User: A lone tryptophan sits in a helix of the target, an Xre/MbcA/ParS-like antitoxin toxin-binding domain from Alcaligenaceae. The binder is a nanobody, numbered sequentially.

Target: MSTTALLEEQRRVKEIARQIFGNEQKTTRWFTTPKERFGGRSPQQMSETTEGLQQVEQLLIALQEGYF

Starting nanobody: QVQLVESGGGLVQPGGSLRLSCAASGSDFYVSLYGWYRQAPGKQRELVAHINLGGGTNYADSVKGRFTISRDNAKNTVYLQMNSLKPEDTAVYYCNEKRLFDPDTDRPLGGGDDSWGQGTQVTVSS

The predicted pose of the binder on its target:
Amino acid sequence: MSTTALLEEQRRVKEIARQIFGNEQKTTRWFTTPKERFGGRSPQQMSETTEGLQQVEQLLIALQEGYF
Amino acid sequence: QVQLVESGGGLVQPGGSLRLSCAASGSDFYVSLYGWYRQAPGKQRELVAHINLGGGTNYADSVKGRFTISRDNAKNTVYLQMNSLKPEDTAVYYCNEKRLFDPDTDRPLGGGDDSWGQGTQVTVSS
Repeated sequence: MSTTALLEEQRRVKEIARQIFGNEQKTTRWFTTPKERFGGRSPQQMSETTEGLQQVEQLLIALQEGYF
Repeated sequence: QVQLVESGGGLVQPGGSLRLSCAASGSDFYVSLYGWYRQAPGKQRELVAHINLGGGTNYADSVKGRFTISRDNAKNTVYLQMNSLKPEDTAVYYCNEKRLFDPDTDRPLGGGDDSWGQGTQVTVSS
């Protein structure tokens, strides 16, 4: 995936998160909070690669659908 | 602690419309669902509509096609647009906030952490 395509996917995934969390402050808090499931990396750090971003999106979809 | 204040209820003729508002004030960091419930005299409180995470909506069969739930995230306000009102819609309408999970851990909260408004009366009568 090109750098431009990754940036577009990052925006799309962040919009998914914004719909889930309801405001920018909660969304930013979520993206910057280290997660044990990501080995101590934050969702923002995970999003720096295509593979990591896919994992972030999968987590958001699970939260959206009630998988905790 | 989030506090919920409903407004927009009143007396309306059959076929009329009302728009209910639920303003959420205060703050916490939990992720929550918002919904509208109603309770008619002598009946159990029932779900009218709620917004799922991600903006999807769910409605009771009795109000589908007539009522629309929406949310303005910038104002922390949830709305219920009620059209084609019928006498059977007469009830006290309650806004509900259900806390779902802690976004720091992505772990679900235990049950029983709902917040409720005081309610607003809707009366549909000739």

How should I read the outcomes?

Reply: Every structure and binding effect is computed, a judgment on a modelled interface rather than a measurement. Each design is compared with the template, the best nanobody so far. The starting template has no reliable predicted pose.

User: Choose one label for p.Phe29Met, p.Asp104Asn and p.Asp106Glu together: beneficial, detrimental or neutral.

Reply: Detrimental, as predicted. CDR1 loses an aromatic ring, while CDR3 has one acid neutralized and another lengthened. Neither version docks reliably, so contacts cannot explain the drop.

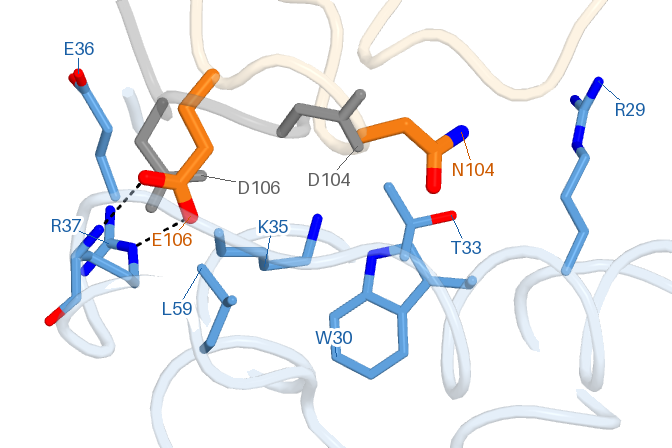
Swaps p.Asp104Asn and p.Asp106Glu near target Arg29, Trp30 and Lys35, with old side chains overlaid in gray, new ones orange and target residues blue. These views use one predicted model apiece and draw its polar contacts as dashes; only those that persist from model to model count as bonds in the text.

User: Would p.Phe101Trp with p.Arg107Phe mature affinity?

Reply: No, predicted affinity erodes. CDR3 gains aromatic bulk and loses a positive charge, without finding a dependable pose.

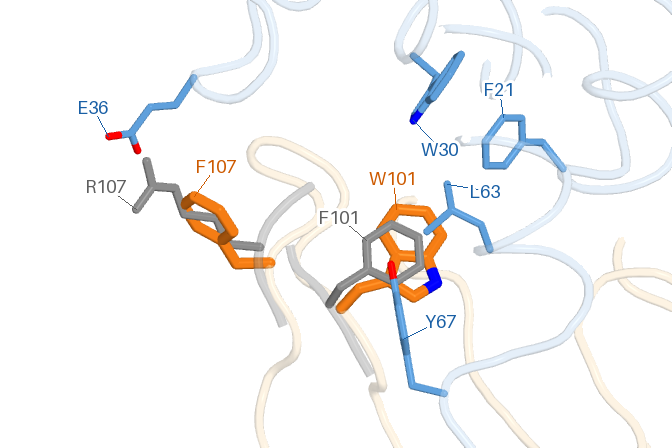
Swaps p.Phe101Trp and p.Arg107Phe near target Phe21, Trp30 and Glu36.

User: Do p.Tyr30Lys and p.Arg107His leave binding intact?

Reply: No, they impair modelled binding. CDR1 gains a positive charge as CDR3 largely gives one up, and placement stays uncertain.

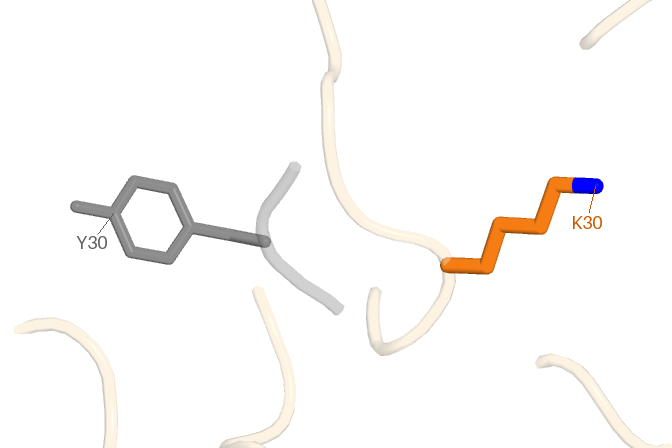
Swap p.Tyr30Lys, with no target residue close enough to draw.

User: Which label fits p.Phe101Met, p.Asp106Phe and p.Pro108Ile?

Reply: Detrimental, by prediction. CDR3 becomes greasier and loses a proline's constraint, but no clear interface emerges.

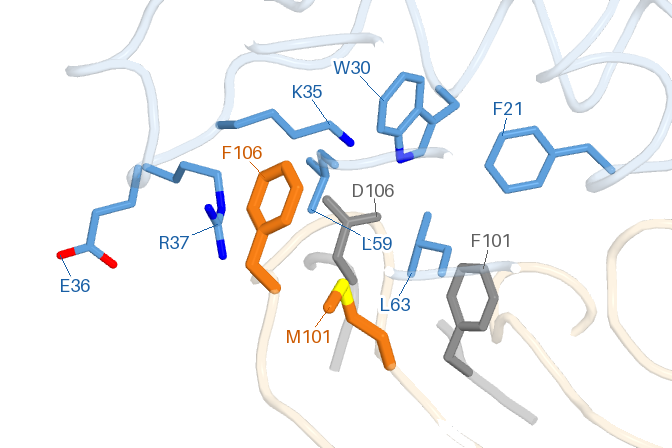
Swaps p.Phe101Met and p.Asp106Phe near target Trp30, Lys35 and Leu63.

User: Are p.Gly54Tyr and p.Asp104Glu affinity-maturing?

Reply: No, computed affinity falls. A ring replaces a flexible CDR2 glycine and a CDR3 acid grows longer, with docking still unresolved.

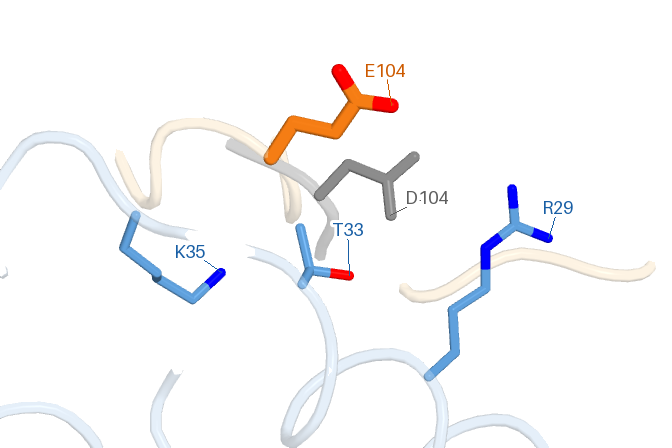
Swap p.Asp104Glu near target Arg29, Thr33 and Lys35.

User: Does binding survive p.Phe29Tyr, p.Phe101Leu and p.Arg107Lys?

Reply: It is predicted to weaken. These fairly conservative CDR1 and CDR3 swaps yield no trustworthy contacts to explain why.

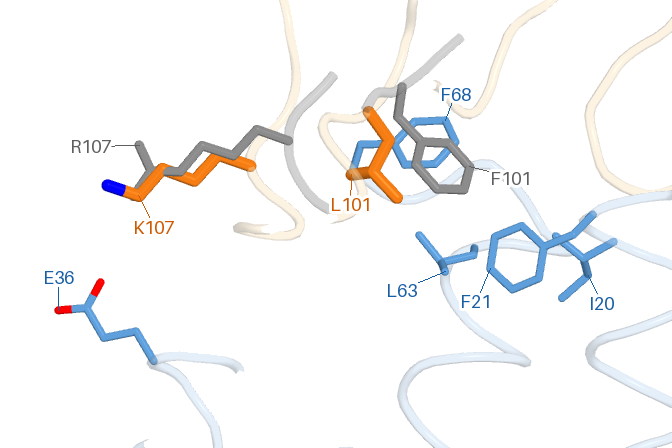
Swaps p.Phe101Leu and p.Arg107Lys near target Phe21, Glu36 and Leu63.

User: How would you label p.Tyr30Ser, p.Leu53Ala and p.Pro108Ile?

Reply: Detrimental in the model. Side chains shrink in CDR1 and CDR2, CDR3 loses a proline, and the nanobody remains unplaced.

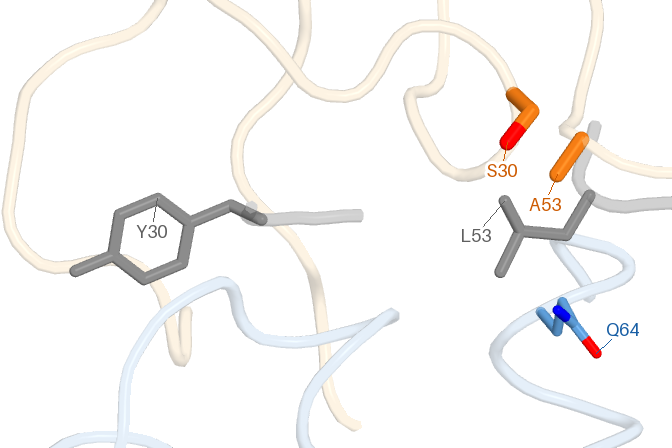
Swaps p.Tyr30Ser and p.Leu53Ala, with target Gln64.

User: Would p.Phe29Tyr, p.Tyr30His and p.Thr105Asn raise affinity?

Reply: No, they are expected to lower it. CDR1 keeps two rings and CDR3 exchanges one polar residue for another, again without a credible pose.

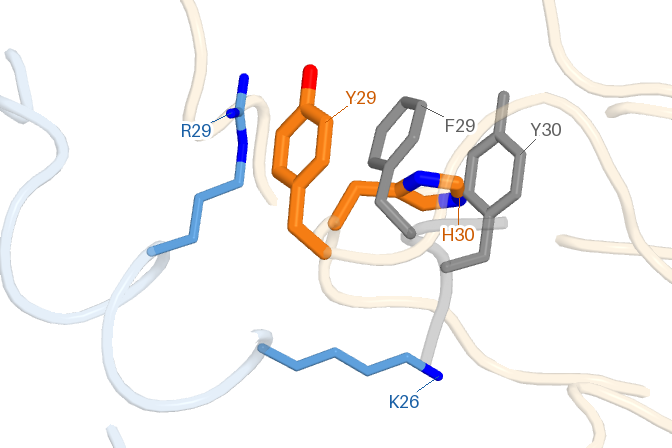
Swaps p.Phe29Tyr and p.Tyr30His near target Lys26 and Arg29.

User: Is binding intact after p.Asp104Gln and p.Asp106His?

Reply: No, predicted binding suffers. CDR3 loses two negative charges, though without a settled pose their partners cannot be identified.

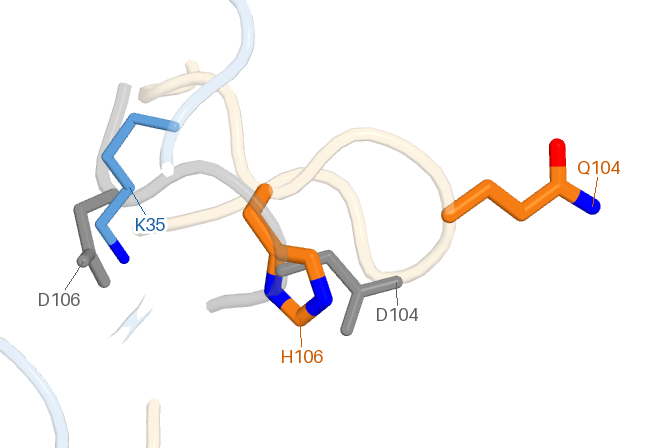
Swaps p.Asp104Gln and p.Asp106His near target Lys35.

User: Pick a label for p.Tyr30Val, p.Leu33Ile and p.Pro103Leu.

Reply: Beneficial, by a large predicted margin, and this design becomes the template. A defined pose appears. In CDR3, Leu103 nestles against target Phe21, Lys26, Arg29 and Trp30, and makes a backbone hydrogen bond to target Lys35. In CDR1, Val30 makes one to target Lys26, while Ile33 has no lasting contact.

Leucine plausibly suits those aromatic rings and the greasy stems of the basic side chains, and removing proline frees the backbone. The swaps arrive together, though, so none earns sole credit.

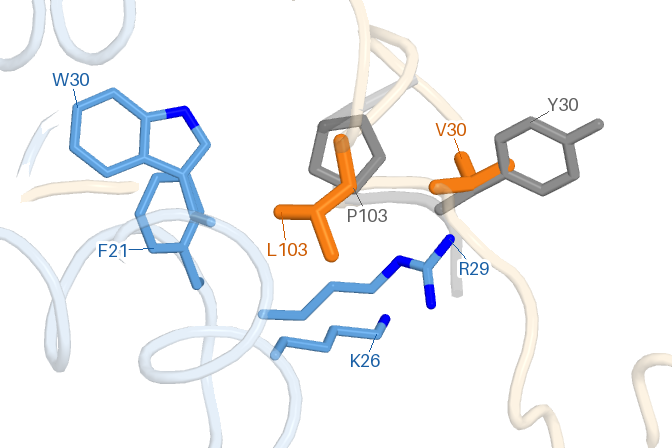
Swaps p.Tyr30Val and p.Pro103Leu near target Phe21, Lys26, Arg29 and Trp30.

User: Do p.Gly55Ser, p.Leu100Val and p.Asp104Tyr mature affinity?

Reply: No, predicted affinity drops sharply and the pose is lost. In the template, CDR2's Gly55 has no stable contact and CDR3's Leu100 only grazes target Phe68. Asp104, however, forms a salt bridge with target Arg29, rests on Thr33 and makes a backbone hydrogen bond to Lys35. Tyrosine cannot supply that charge, a likely contributor.

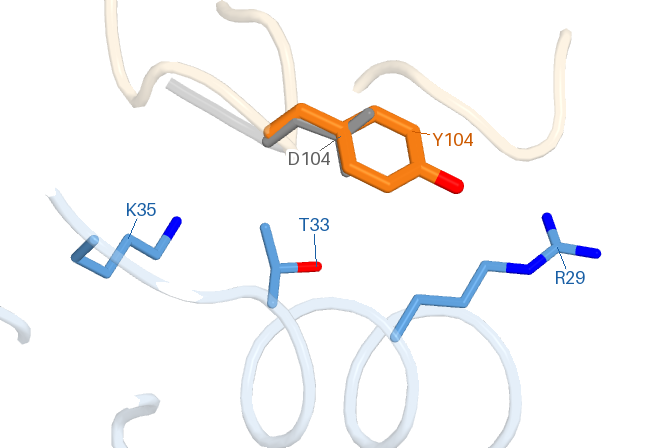
Swap p.Asp104Tyr near target Arg29, Thr33 and Lys35.

User: Do p.Gly54Glu, p.Gly55Arg and p.Phe101Leu preserve binding?

Reply: No, they severely impair modelled binding, leaving no reliable pose. The template's Phe101 lies against target Phe21 and Leu63, and Gly54 brushes target Gln19 and Gln64. Leucine may fill the ring's space poorly, or long charged side chains may disturb the glycine pair in CDR2.

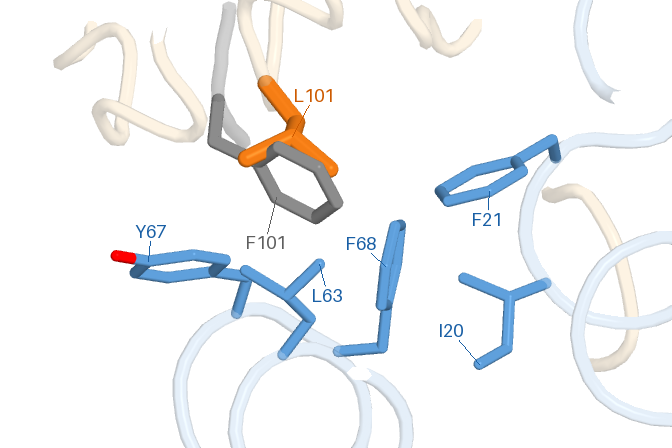
Swap p.Phe101Leu near target Ile20, Phe21 and Leu63.

User: What label goes with p.Phe29Ile and p.Asp106Tyr?

Reply: Strongly detrimental, as computed, and docking becomes uncertain. The template's Phe29 leans on target Arg29. Its Asp106 hydrogen-bonds to target Trp30, pairs with Lys35 in a salt bridge, and touches Leu63. Replacing that compact acid with a neutral ring probably costs polar anchoring, although the CDR1 swap may contribute.

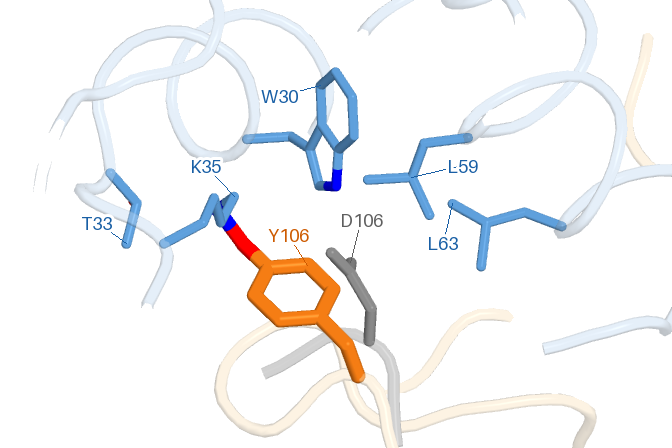
Swap p.Asp106Tyr near target Trp30, Lys35 and Leu63.

User: Would p.Gly54Ile, p.Leu100Phe and p.Leu103Pro count as affinity-maturing?

Reply: No, expected affinity erodes steeply and the pose dissolves. Two lightly contacting positions gain bulk, and proline returns where Leu103 sits against target Phe21 and Trp30. This fits an important role for the leucine without isolating it.

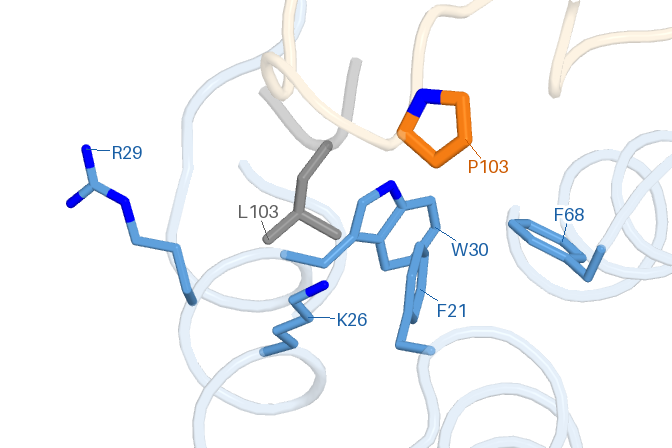
Swap p.Leu103Pro near target Phe21, Arg29 and Trp30.

User: Does binding hold with p.Phe101Tyr, p.Asp106Thr and p.Pro108Ser?

Reply: No, it is predicted to be far weaker, with no dependable pose. Position 101 keeps its ring, but threonine cannot reproduce Asp106's salt bridge to target Lys35, and serine offers less nonpolar surface than Pro108 presents to target Phe68. Either loss could matter.

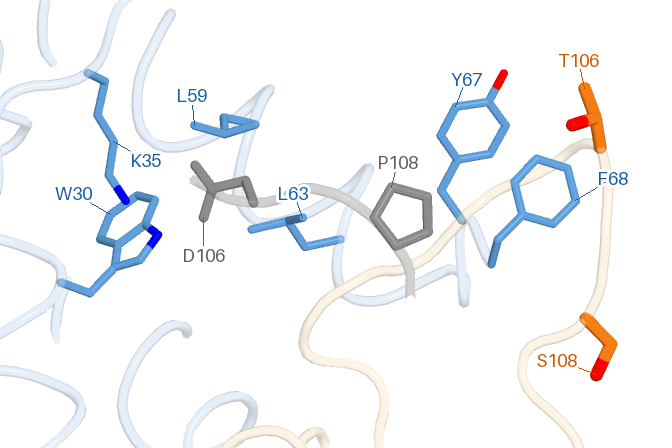
Swaps p.Asp106Thr and p.Pro108Ser, overlaid on the template's pose near target Trp30, Lys35 and Phe68.

User: Choose a label for p.Asn52Arg, p.Leu53Pro and p.Phe101Tyr.

Reply: Beneficial, by prediction, and this design is the new template. The pose shifts. In CDR2, Asn52 has no regular partner, whereas Arg52 reaches target Glu65 for a salt bridge. Pro53 gives up leucine's packing and backbone hydrogen bond with target Ile20, sitting against Leu63 and Gln64 instead. Tyr101 leaves target Phe21, stays on Leu63, meets Phe68 and hydrogen-bonds to Trp30, presumably through its hydroxyl.

Elsewhere, hydrogen bonds involving backbone form from binder Asp28 to target Lys26, binder Gly54 to target Gln64, and framework Asn73 to target Gln19. Binder Val30 and Leu103 let go of target Lys26, and Asn73 leaves target Gly22. Since Tyr101 also appears in the preceding design, its value may depend on the accompanying swaps.

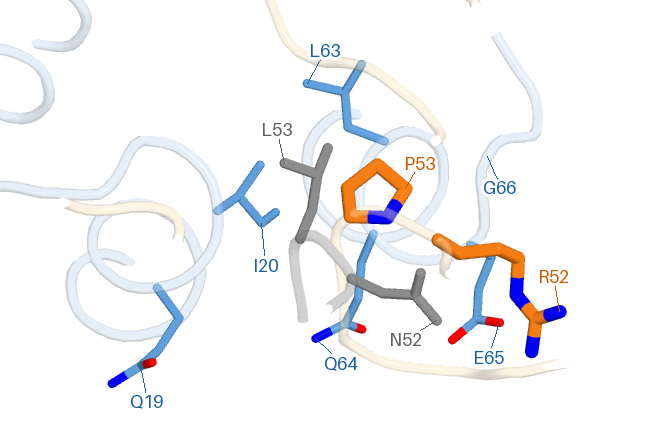
Swaps p.Asn52Arg and p.Leu53Pro near target Ile20, Gln64 and Glu65.

User: Do p.Leu100Thr and p.Pro108Trp mature affinity?

Reply: Yes, predicted affinity improves, and both carry into the template. Thr100 rests on target Gly66 just as leucine does. Where Pro108 meets only target Phe68, Trp108 spreads across Ala62, Leu63, Tyr67 and Phe68. Binder Pro53 also gains target Gly66, while Tyr101 releases target Phe68. A broad indole covering this hydrophobic patch is the likelier explanation, though neither swap is tested alone.

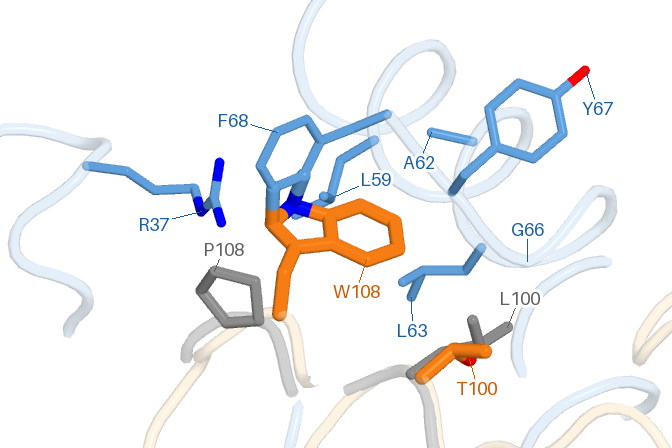
Swaps p.Leu100Thr and p.Pro108Trp near target Leu63, Gly66, Tyr67 and Phe68.

User: Which design is best overall?

Reply: That last one, predicted to bind far better than the start, with moderate confidence in its interface. It carries p.Tyr30Val, p.Leu33Ile, p.Asn52Arg, p.Leu53Pro, p.Leu100Thr, p.Phe101Tyr, p.Pro103Leu and p.Pro108Trp.

Final nanobody: QVQLVESGGGLVQPGGSLRLSCAASGSDFVVSIYGWYRQAPGKQRELVAHIRPGGGTNYADSVKGRFTISRDNAKNTVYLQMNSLKPEDTAVYYCNEKRTYDLDTDRWLGGGDDSWGQGTQVTVSS

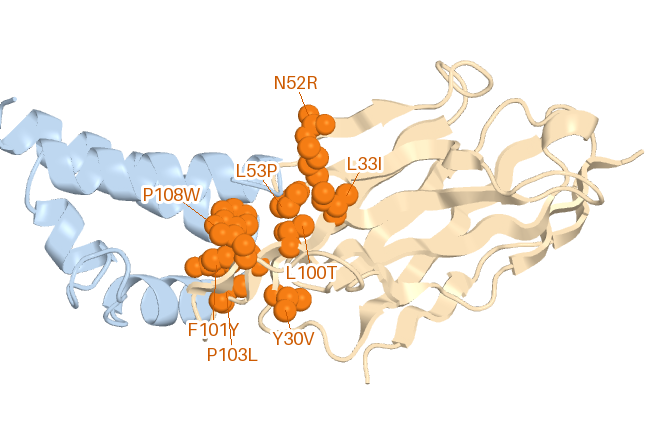
The final complex, with the target pale blue, the binder pale orange and side chains that differ from the start as orange spheres.

User: What does this target want from a binder?

Reply: The predictions favor hydrophobic packing flanked by matched charges. In CDR3, that means leucine at 103 against target Phe21, a hydrogen-bonding aromatic at 101 for Trp30 and Leu63, and a large ring at 108 over Ala62, Leu63, Tyr67 and Phe68. Binder Asp104 and Asp106 supply acids, finally paired with target Arg29 and Arg37 respectively.

In CDR2, they favor arginine at 52 for target Glu65, then compact Pro53 and Gly54 against Gln64. Binder Val31 covers target Ile20 and Phe21, while Asp28 and Asn73 add hydrogen bonds at the rim.

The modelled outcomes argue against removing either CDR3 acid, restoring proline at 103, dropping the ring at 101 or enlarging Gly54. Each warning rests on combined swaps, so no single residue's share is established.